The surface the binder covers runs along the target's N-terminal helical region, where leucines form a hydrophobic face edged with charged residues. It continues over an extended stretch rich in valine, isoleucine and leucine, and reaches a loop later in the chain. The target is a bacterial DNA-binding protein, and the binder is a helical minibinder of 92 residues. Every structure and binding change described here is a computational prediction, not an experimental observation.

Target sequence: MADTAKISDLLEALDRLSPRIPVQIDLWSVREIAAYLKRSDAVVRDRIVAIPDFPPAIRLPTASGIGRGQPLWKARDVIAWAENYQERD

Starting binder sequence: SLAELVIERMKEAAAKAKSKDEMAYGIFEALQVPEILREIYENSPTIRKRADQIKEKFGDELSLEEAVGVVLYQIFSEASLEQLQEFLAMLQ

This is the structural model for those sequences.
């Protein structure tokens, strides 16, 4: 039997927290990183995301628990990384 | 119950965490249960709106539950330690 009181507590806690977090929802896949850097998807996937100082990927657990989710990156982290390289040039 | 198990897992992960980021990830990970994610989508207006935006952007690349997961990840990862502790305190 589901415990409706406990799920209600969780939902209330989330409703109090979530509006207070100004969340950036712009996440990028390899495709979007490739478009931003003007490189091929393959170069991004195989070379660029493997660079040691490239931002870490967000790999979400799947809801089913099978496999790993799509890798995504915060756009602001990729932009900051790229701008650091521009400054070095 | 499922909700009790999830809340217990969140509290256990938070108690073992050695940093704000580890606590946030542990709370997020405990919530990755399909029935709980659906309840959140159906009953939390802020999370639903943000999940709809994620799902619209990614289409078939993400399920609706994964889109809710993305939103939860963003919220908990950007929350302060104080905000995470307040969140947990509401879960008796």
């Amino acid at each position: 039997m589901a415990d409706t009181a406990k799920i209600s507590d969780l939902l209330e806690a989330l409703d109090r927290l979530s509006p207070r977090i100004p969340v950036q929802i712009d996440l990028w896949s390899v495709r979007e990183i490739a478009a931003y850097l003007k490189r091929s998807d393959a170069v991004v996937r195989d070379r660029i995301v493997a660079i040691p100082d490239f931002p870490p990927a967000i790999r979400l657990p799947t809801a089913s628990g099978i496999g790993r989710g799509q890798p995504l990156w915060k756009a602001r982290d990729v932009i900051a990384w790229a701008e650091n390289y521009q400054e070095r040039d | 119950s499922l909700a009790e198990l999830v809340i217990e897992r969140m509290k256990e992960a938070a108690a073992k965490a050695k940093s704000k980021d580890e606590m946030a990830y542990g709370i997020f990970e405990a919530l990755q249960v399909p029935e709980i994610l659906r309840e959140i989508y159906e009953n939390s207006p802020t999370i639903r709106k943000r999940a709809d935006q994620i799902k619209e952007k990614f289409g078939d690349e993400l399920s609706l539950e994964e889109a809710v997961g993305v939103v939860l990840y963003q919220i908990f990862s950007e929350a302060s330690l104080e905000q995470l502790q307040e969140f947990l305190a509401m879960l008796q």

At the outset, binder helices 1, 3 and 6 gather around the target's helical face, which includes target L10, L11, L14 and L17. Binder helices 4 and 5 extend the interface across target I21, V23, I25 and L27. Each variant is built on and compared with the parent sequence, the best design up to that point, and edits always refer to binder residues.

L31F leaves predicted affinity about where it was. In binder helix 2, L31 rests against target L10, and the larger phenylalanine reaches target L14 as well. Meanwhile binder F76 loses target L14 and binder F87 loses target L10, so the ring seems to redistribute hydrophobic contact more than add to it. The starting design remains the parent sequence.

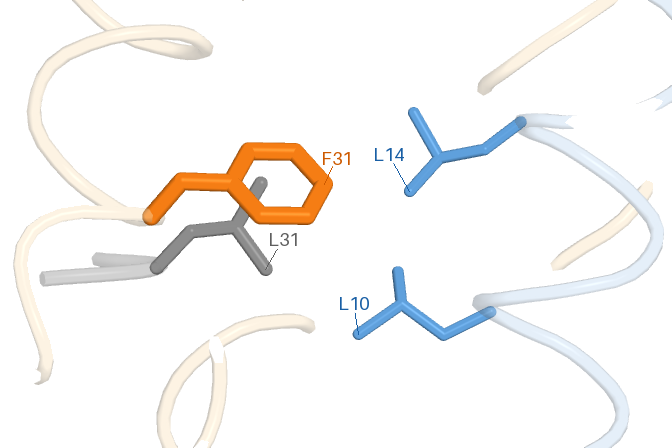
L31F beside target L10 and L14, with the old side chain in gray, the new one in orange and target residues in blue. These views use one predicted model apiece and draw its polar contacts as dashes; some don't hold up in repeat predictions, and the text doesn't count them.

Q83E/L91I is predicted to diminish binding. In helix 6, binder E83 keeps the glutamine's contact with target L17 and adds a salt bridge to target R20. Near the binder's C-terminus, I91 touches target L10 but no longer target D9, and the backbone hydrogen bond from binder Q92 to target K6 disappears. The new charge pair is not enough to carry this variant, although the cost cannot be assigned to either edit alone. Neither is kept.

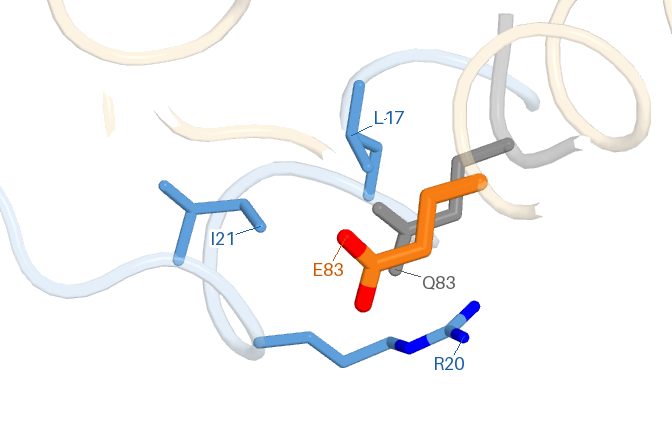
Q83E with target L17, R20 and I21.

With A24G/Q53E, predicted affinity is essentially unchanged. Binder position 24 lies in helix 2 and position 53 in helix 4, and neither makes lasting contact with the target before or after the edits. That plausibly explains why a lost methyl group and an added negative charge matter little. The parent sequence stays as it is.

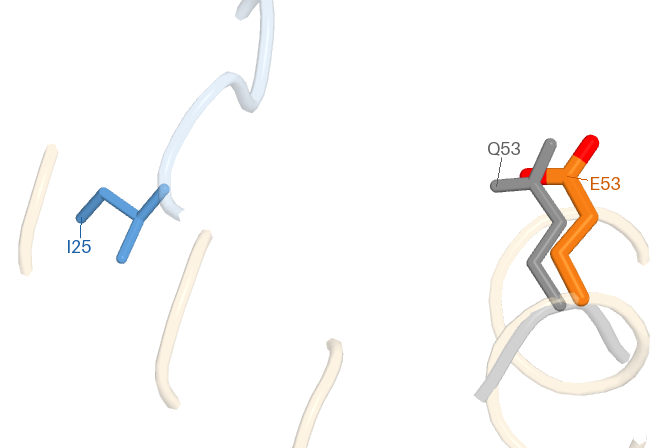
Q53E shown with target I25.

Predicted affinity rises with S44N/M90Q. Binder S44, in the loop between helices 3 and 4, hydrogen bonds to target D15, and the asparagine amide reaches both target D15 and S18. In helix 6, binder M90 lies against target E12, A13 and R16, whereas glutamine keeps the A13 contact and hydrogen bonds to R16. Both amides appear well suited to the polar border of the hydrophobic face, but their contributions are not separated. This variant becomes the parent sequence.

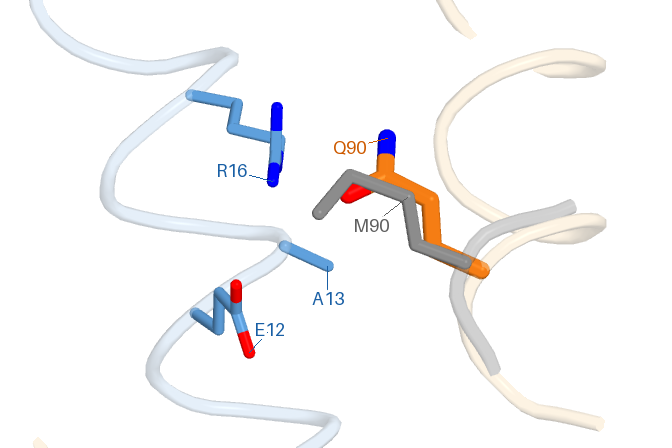
M90Q alongside target E12, A13 and R16.

For E39A/Q83E, predicted affinity falls. In helix 3, binder E39 leans on target I7, while the short alanine only grazes target L11. Binder E83 again pairs with target R20, this time giving up target L17, and binder I54 loses target I25 and L27. Lost packing may outweigh the polar contacts gained. Q83E has now appeared in two unfavorable variants, but never alone, so its own effect is uncertain. Both edits are dropped.

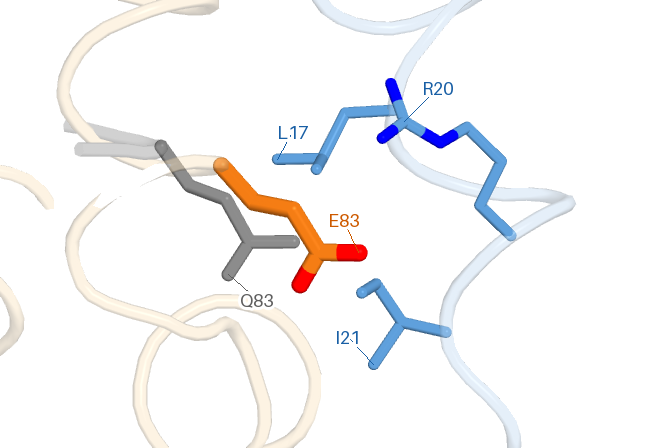
Q83E and the surrounding target residues L17, R20 and I21.

I40R is predicted to diminish binding. Binder I40, in helix 3, makes a hydrophobic contact with target L14. Arginine retains it, reaches target L11 and forms a salt bridge with target D15, yet its binder neighbors E39 and N43 lose their contacts with target I7 and L11, respectively. A likely cost is fitting a long, charged side chain against a leucine-rich surface. The parent sequence keeps I40.

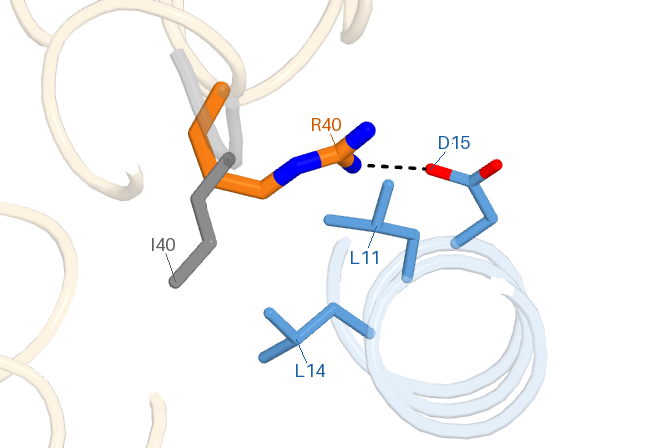
I40R with target L11, L14 and D15.

Predicted affinity drops with I40W/Q53F. Tryptophan at binder position 40 adds target L11 and a hydrogen bond to target D15 to the existing L14 contact. Binder Q53 touches target I25 in the current parent sequence, but phenylalanine finds no stable partner. The binder also shifts on the target, rearranging the contacts of helix 1. Together with I40R, this suggests that position 40 has little room for larger side chains, though Q53F may share responsibility. The variant is set aside.

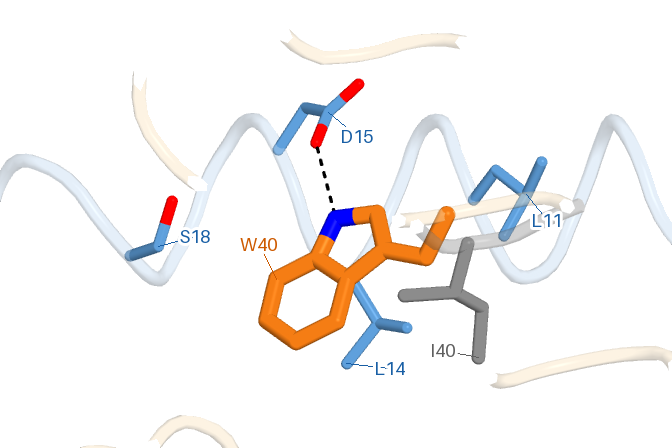
I40W among target L11, L14, D15 and S18.

E61V lowers predicted affinity. From the loop after helix 4, binder E61 forms a salt bridge with target R31. Valine cannot pair with that charge and touches target Q70 instead, while binder Q53 and I54 lose their contacts with the target's extended stretch. The glutamate may therefore help hold this end of helix 4 in place, and it stays in the parent sequence.

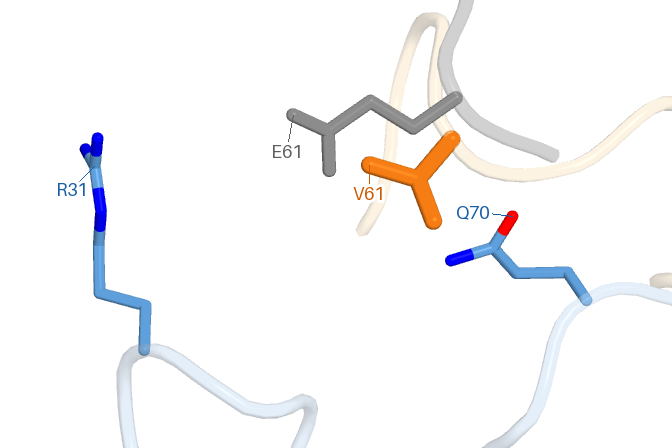
E61V with target R31 and Q70.

L72V is predicted to weaken binding. Binder L72, in helix 5, only brushes target L14, and valine has no persistent contact with the target. So small an interface change does not readily explain the result. Valine's lower helix propensity or altered packing inside the binder could be involved. The edit is not carried forward.

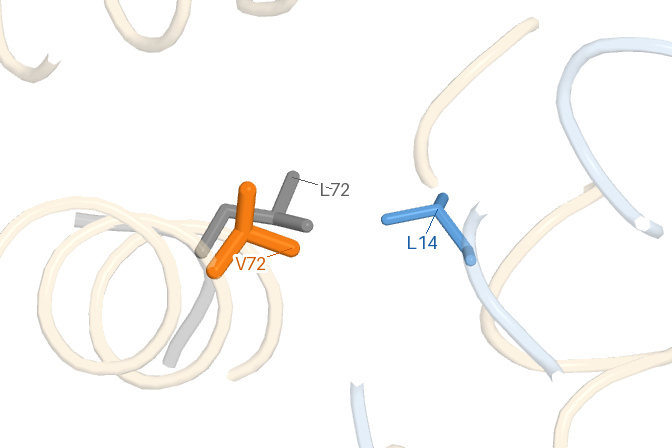
L72V shown with target L14.

With I7D, predicted affinity falls sharply. Binder I7, in helix 1, lies against target K6. An aspartate might look like a good partner for that lysine, but the variant cannot be placed reliably on the target, so its contacts are unknown. One possibility is that the isoleucine supports nonpolar packing around helix 1, which a short, charged side chain disrupts. The parent sequence is unchanged.

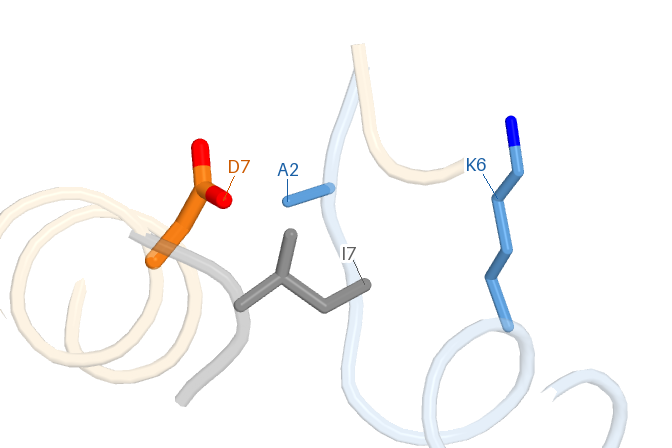
I7D with target A2 and K6.

R50Y is predicted to boost binding. In the parent sequence, binder R50 in helix 4 lies across target V23 and I25, and tyrosine covers the same residues. Elsewhere, binder Q83 gains contact with target R20. An aromatic ring probably suits this nonpolar patch better, offering a broad surface without bringing a charge to it. As the only edit, R50Y can take the credit, and it joins S44N/M90Q in the parent sequence.

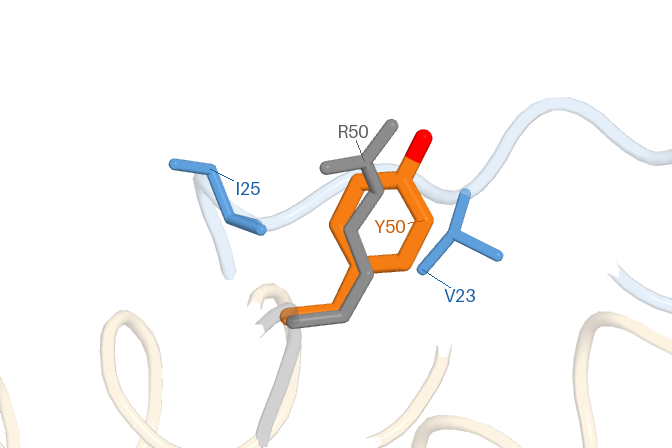
R50Y beside target V23 and I25.

Predicted affinity declines with K57I. In helix 4, binder K57 forms a salt bridge with target D26 and a hydrogen bond to the backbone of target L27. Isoleucine can supply neither and scarcely reaches target I25. The salt bridge between binder E61 and target R31 also disappears. Although hydrophobic residues lie close by, this site appears to need lysine's reach and charged tip, so K57 is retained.

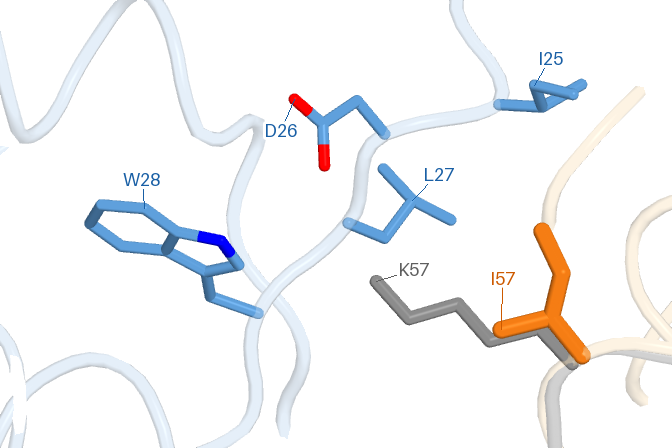
K57I with target I25, D26, L27 and W28.

E61D/I75R is predicted to diminish binding greatly. The shorter aspartate at binder position 61 loses the salt bridge to target R31 and makes only glancing contact with target Q70. In helix 5, binder I75 nestles among target L17, S18 and I21, whereas arginine meets target S18 and P19. Binder N44, T46 and I47 also lose their hold on target S18. A charge intruding into a snug, largely nonpolar site is a plausible cause, but the lost salt bridge may contribute too. Neither edit is adopted.

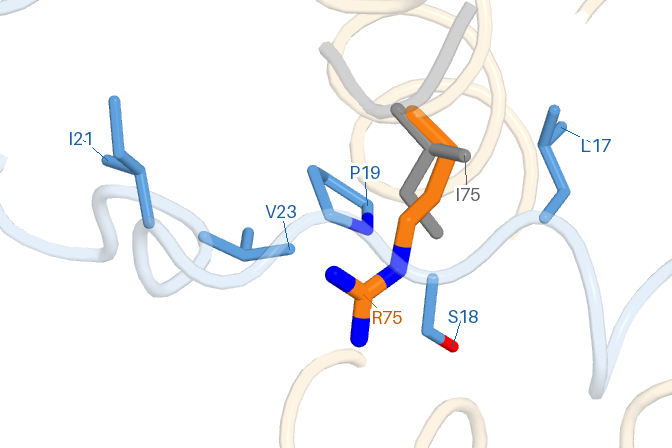
I75R among target L17, S18, P19, I21 and V23.

I54V brings a large fall in predicted affinity. Binder I54, in helix 4, spans target I25 and L27, while valine, one carbon smaller, reaches only I25. The salt bridge from binder K57 to target D26 is lost as well, along with contacts from binder Q53 to target I25 and binder V70 to target I58. The isoleucine's full length seems to seat this whole region, which would explain why so conservative an edit costs so much. I54 stays.

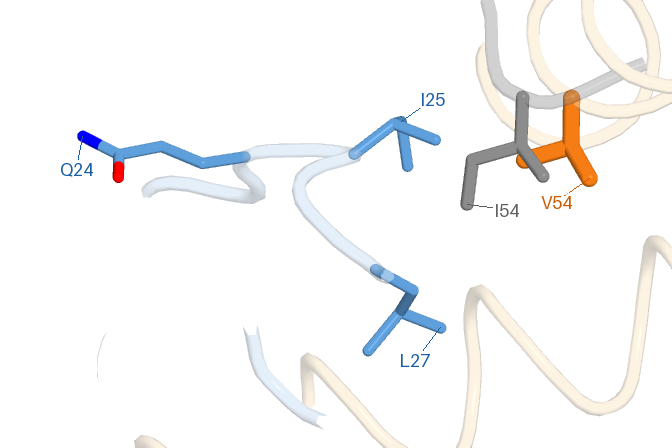
I54V with target Q24, I25 and L27.

Predicted affinity holds steady with F58W. Binder F58, in helix 4, contacts target L27 and L72. Tryptophan keeps target L72 but exchanges L27 for target W28 and S29. The trade appears roughly even, suggesting that the site accepts either aromatic ring. The parent sequence keeps phenylalanine.

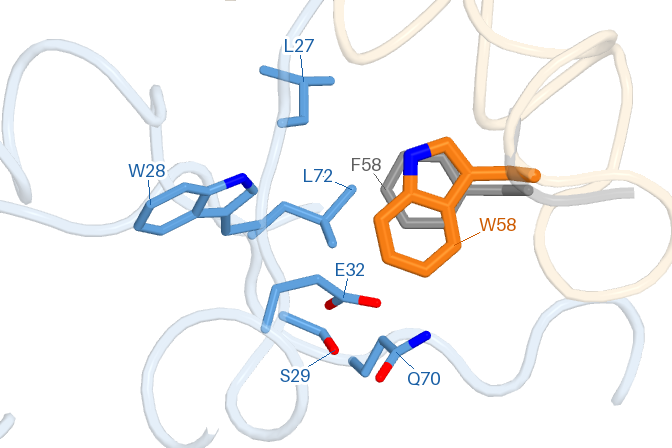
F58W with target L27, W28, S29 and L72.

Q32M/Q92V raises predicted affinity. Binder Q32, in the loop after helix 2, touches target P61, and methionine extends that contact to target I66. Nearby, binder E29 gains target P61 and binder P34 gains target I66. At the binder's C-terminus, V92 preserves the hydrogen bond to target K6, which is made through the backbone. Better nonpolar coverage of the target loop is a reasonable explanation, although neither edit is tested alone. Both enter the parent sequence.

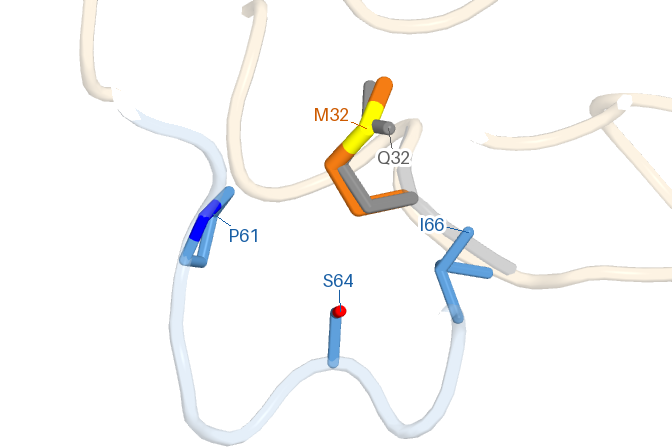
Q32M beside target P61, S64 and I66.

F76Y makes no appreciable difference to predicted affinity. In helix 5, binder F76 contacts target L14 and L17, while tyrosine keeps only L17. Binder I47 and L72 pick up contact with target L14, perhaps compensating for what the more polar ring gives up. The edit is not retained.

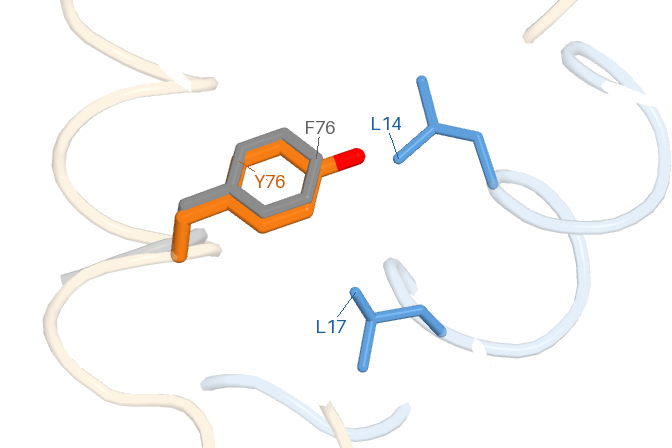
F76Y with target L14 and L17.

The best design overall carries Q32M/S44N/R50Y/M90Q/Q92V. Its predicted affinity is far higher than that of the starting design, and its interface is modelled with confidence.

Final binder sequence: SLAELVIERMKEAAAKAKSKDEMAYGIFEALMVPEILREIYENNPTIRKYADQIKEKFGDELSLEEAVGVVLYQIFSEASLEQLQEFLAQLV

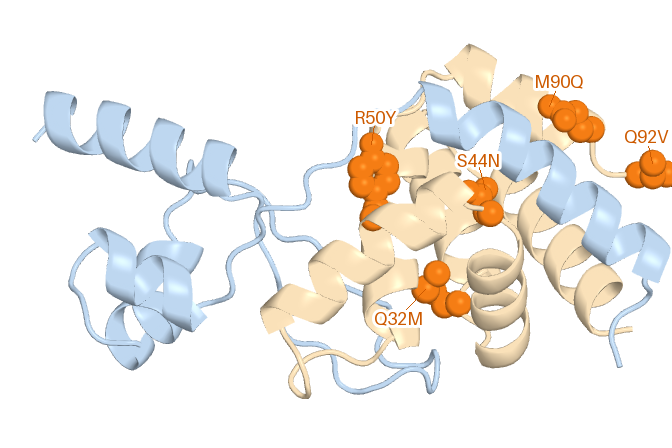
The whole final complex, with the target in pale blue, the binder in pale orange and the side chains that differ from the start as orange spheres.

Against this target, the predictions favor closely fitted hydrophobic contact. Along the extended stretch, that means tyrosine at binder position 50 over target V23 and I25, isoleucine at binder position 54 spanning target I25 and L27, and phenylalanine or tryptophan at binder position 58. Binder L31, I40, I75, F76 and F87 cover the helical face, where enlarging position 31 or adding a hydroxyl at 76 brings no predicted gain. Methionine at binder position 32, favored together with V92, extends nonpolar coverage to target P61 and I66.

Around those patches, the predictions favor polar side chains that reach specific partners: binder K57 for target D26 and the L27 backbone, binder E61 for target R31, and the jointly introduced binder amides, N44 for target D15 and S18 and Q90 for target R16. In the binder, they argue against aspartate at position 7, shortening I54 or L72 to valine, and replacing K57 or E61 with branched nonpolar residues. Bulky or charged replacements for binder I40 and I75 also look unfavorable, though some of that evidence comes from paired edits. A new salt bridge is no assurance of better predicted binding, particularly when existing packing is lost along the way.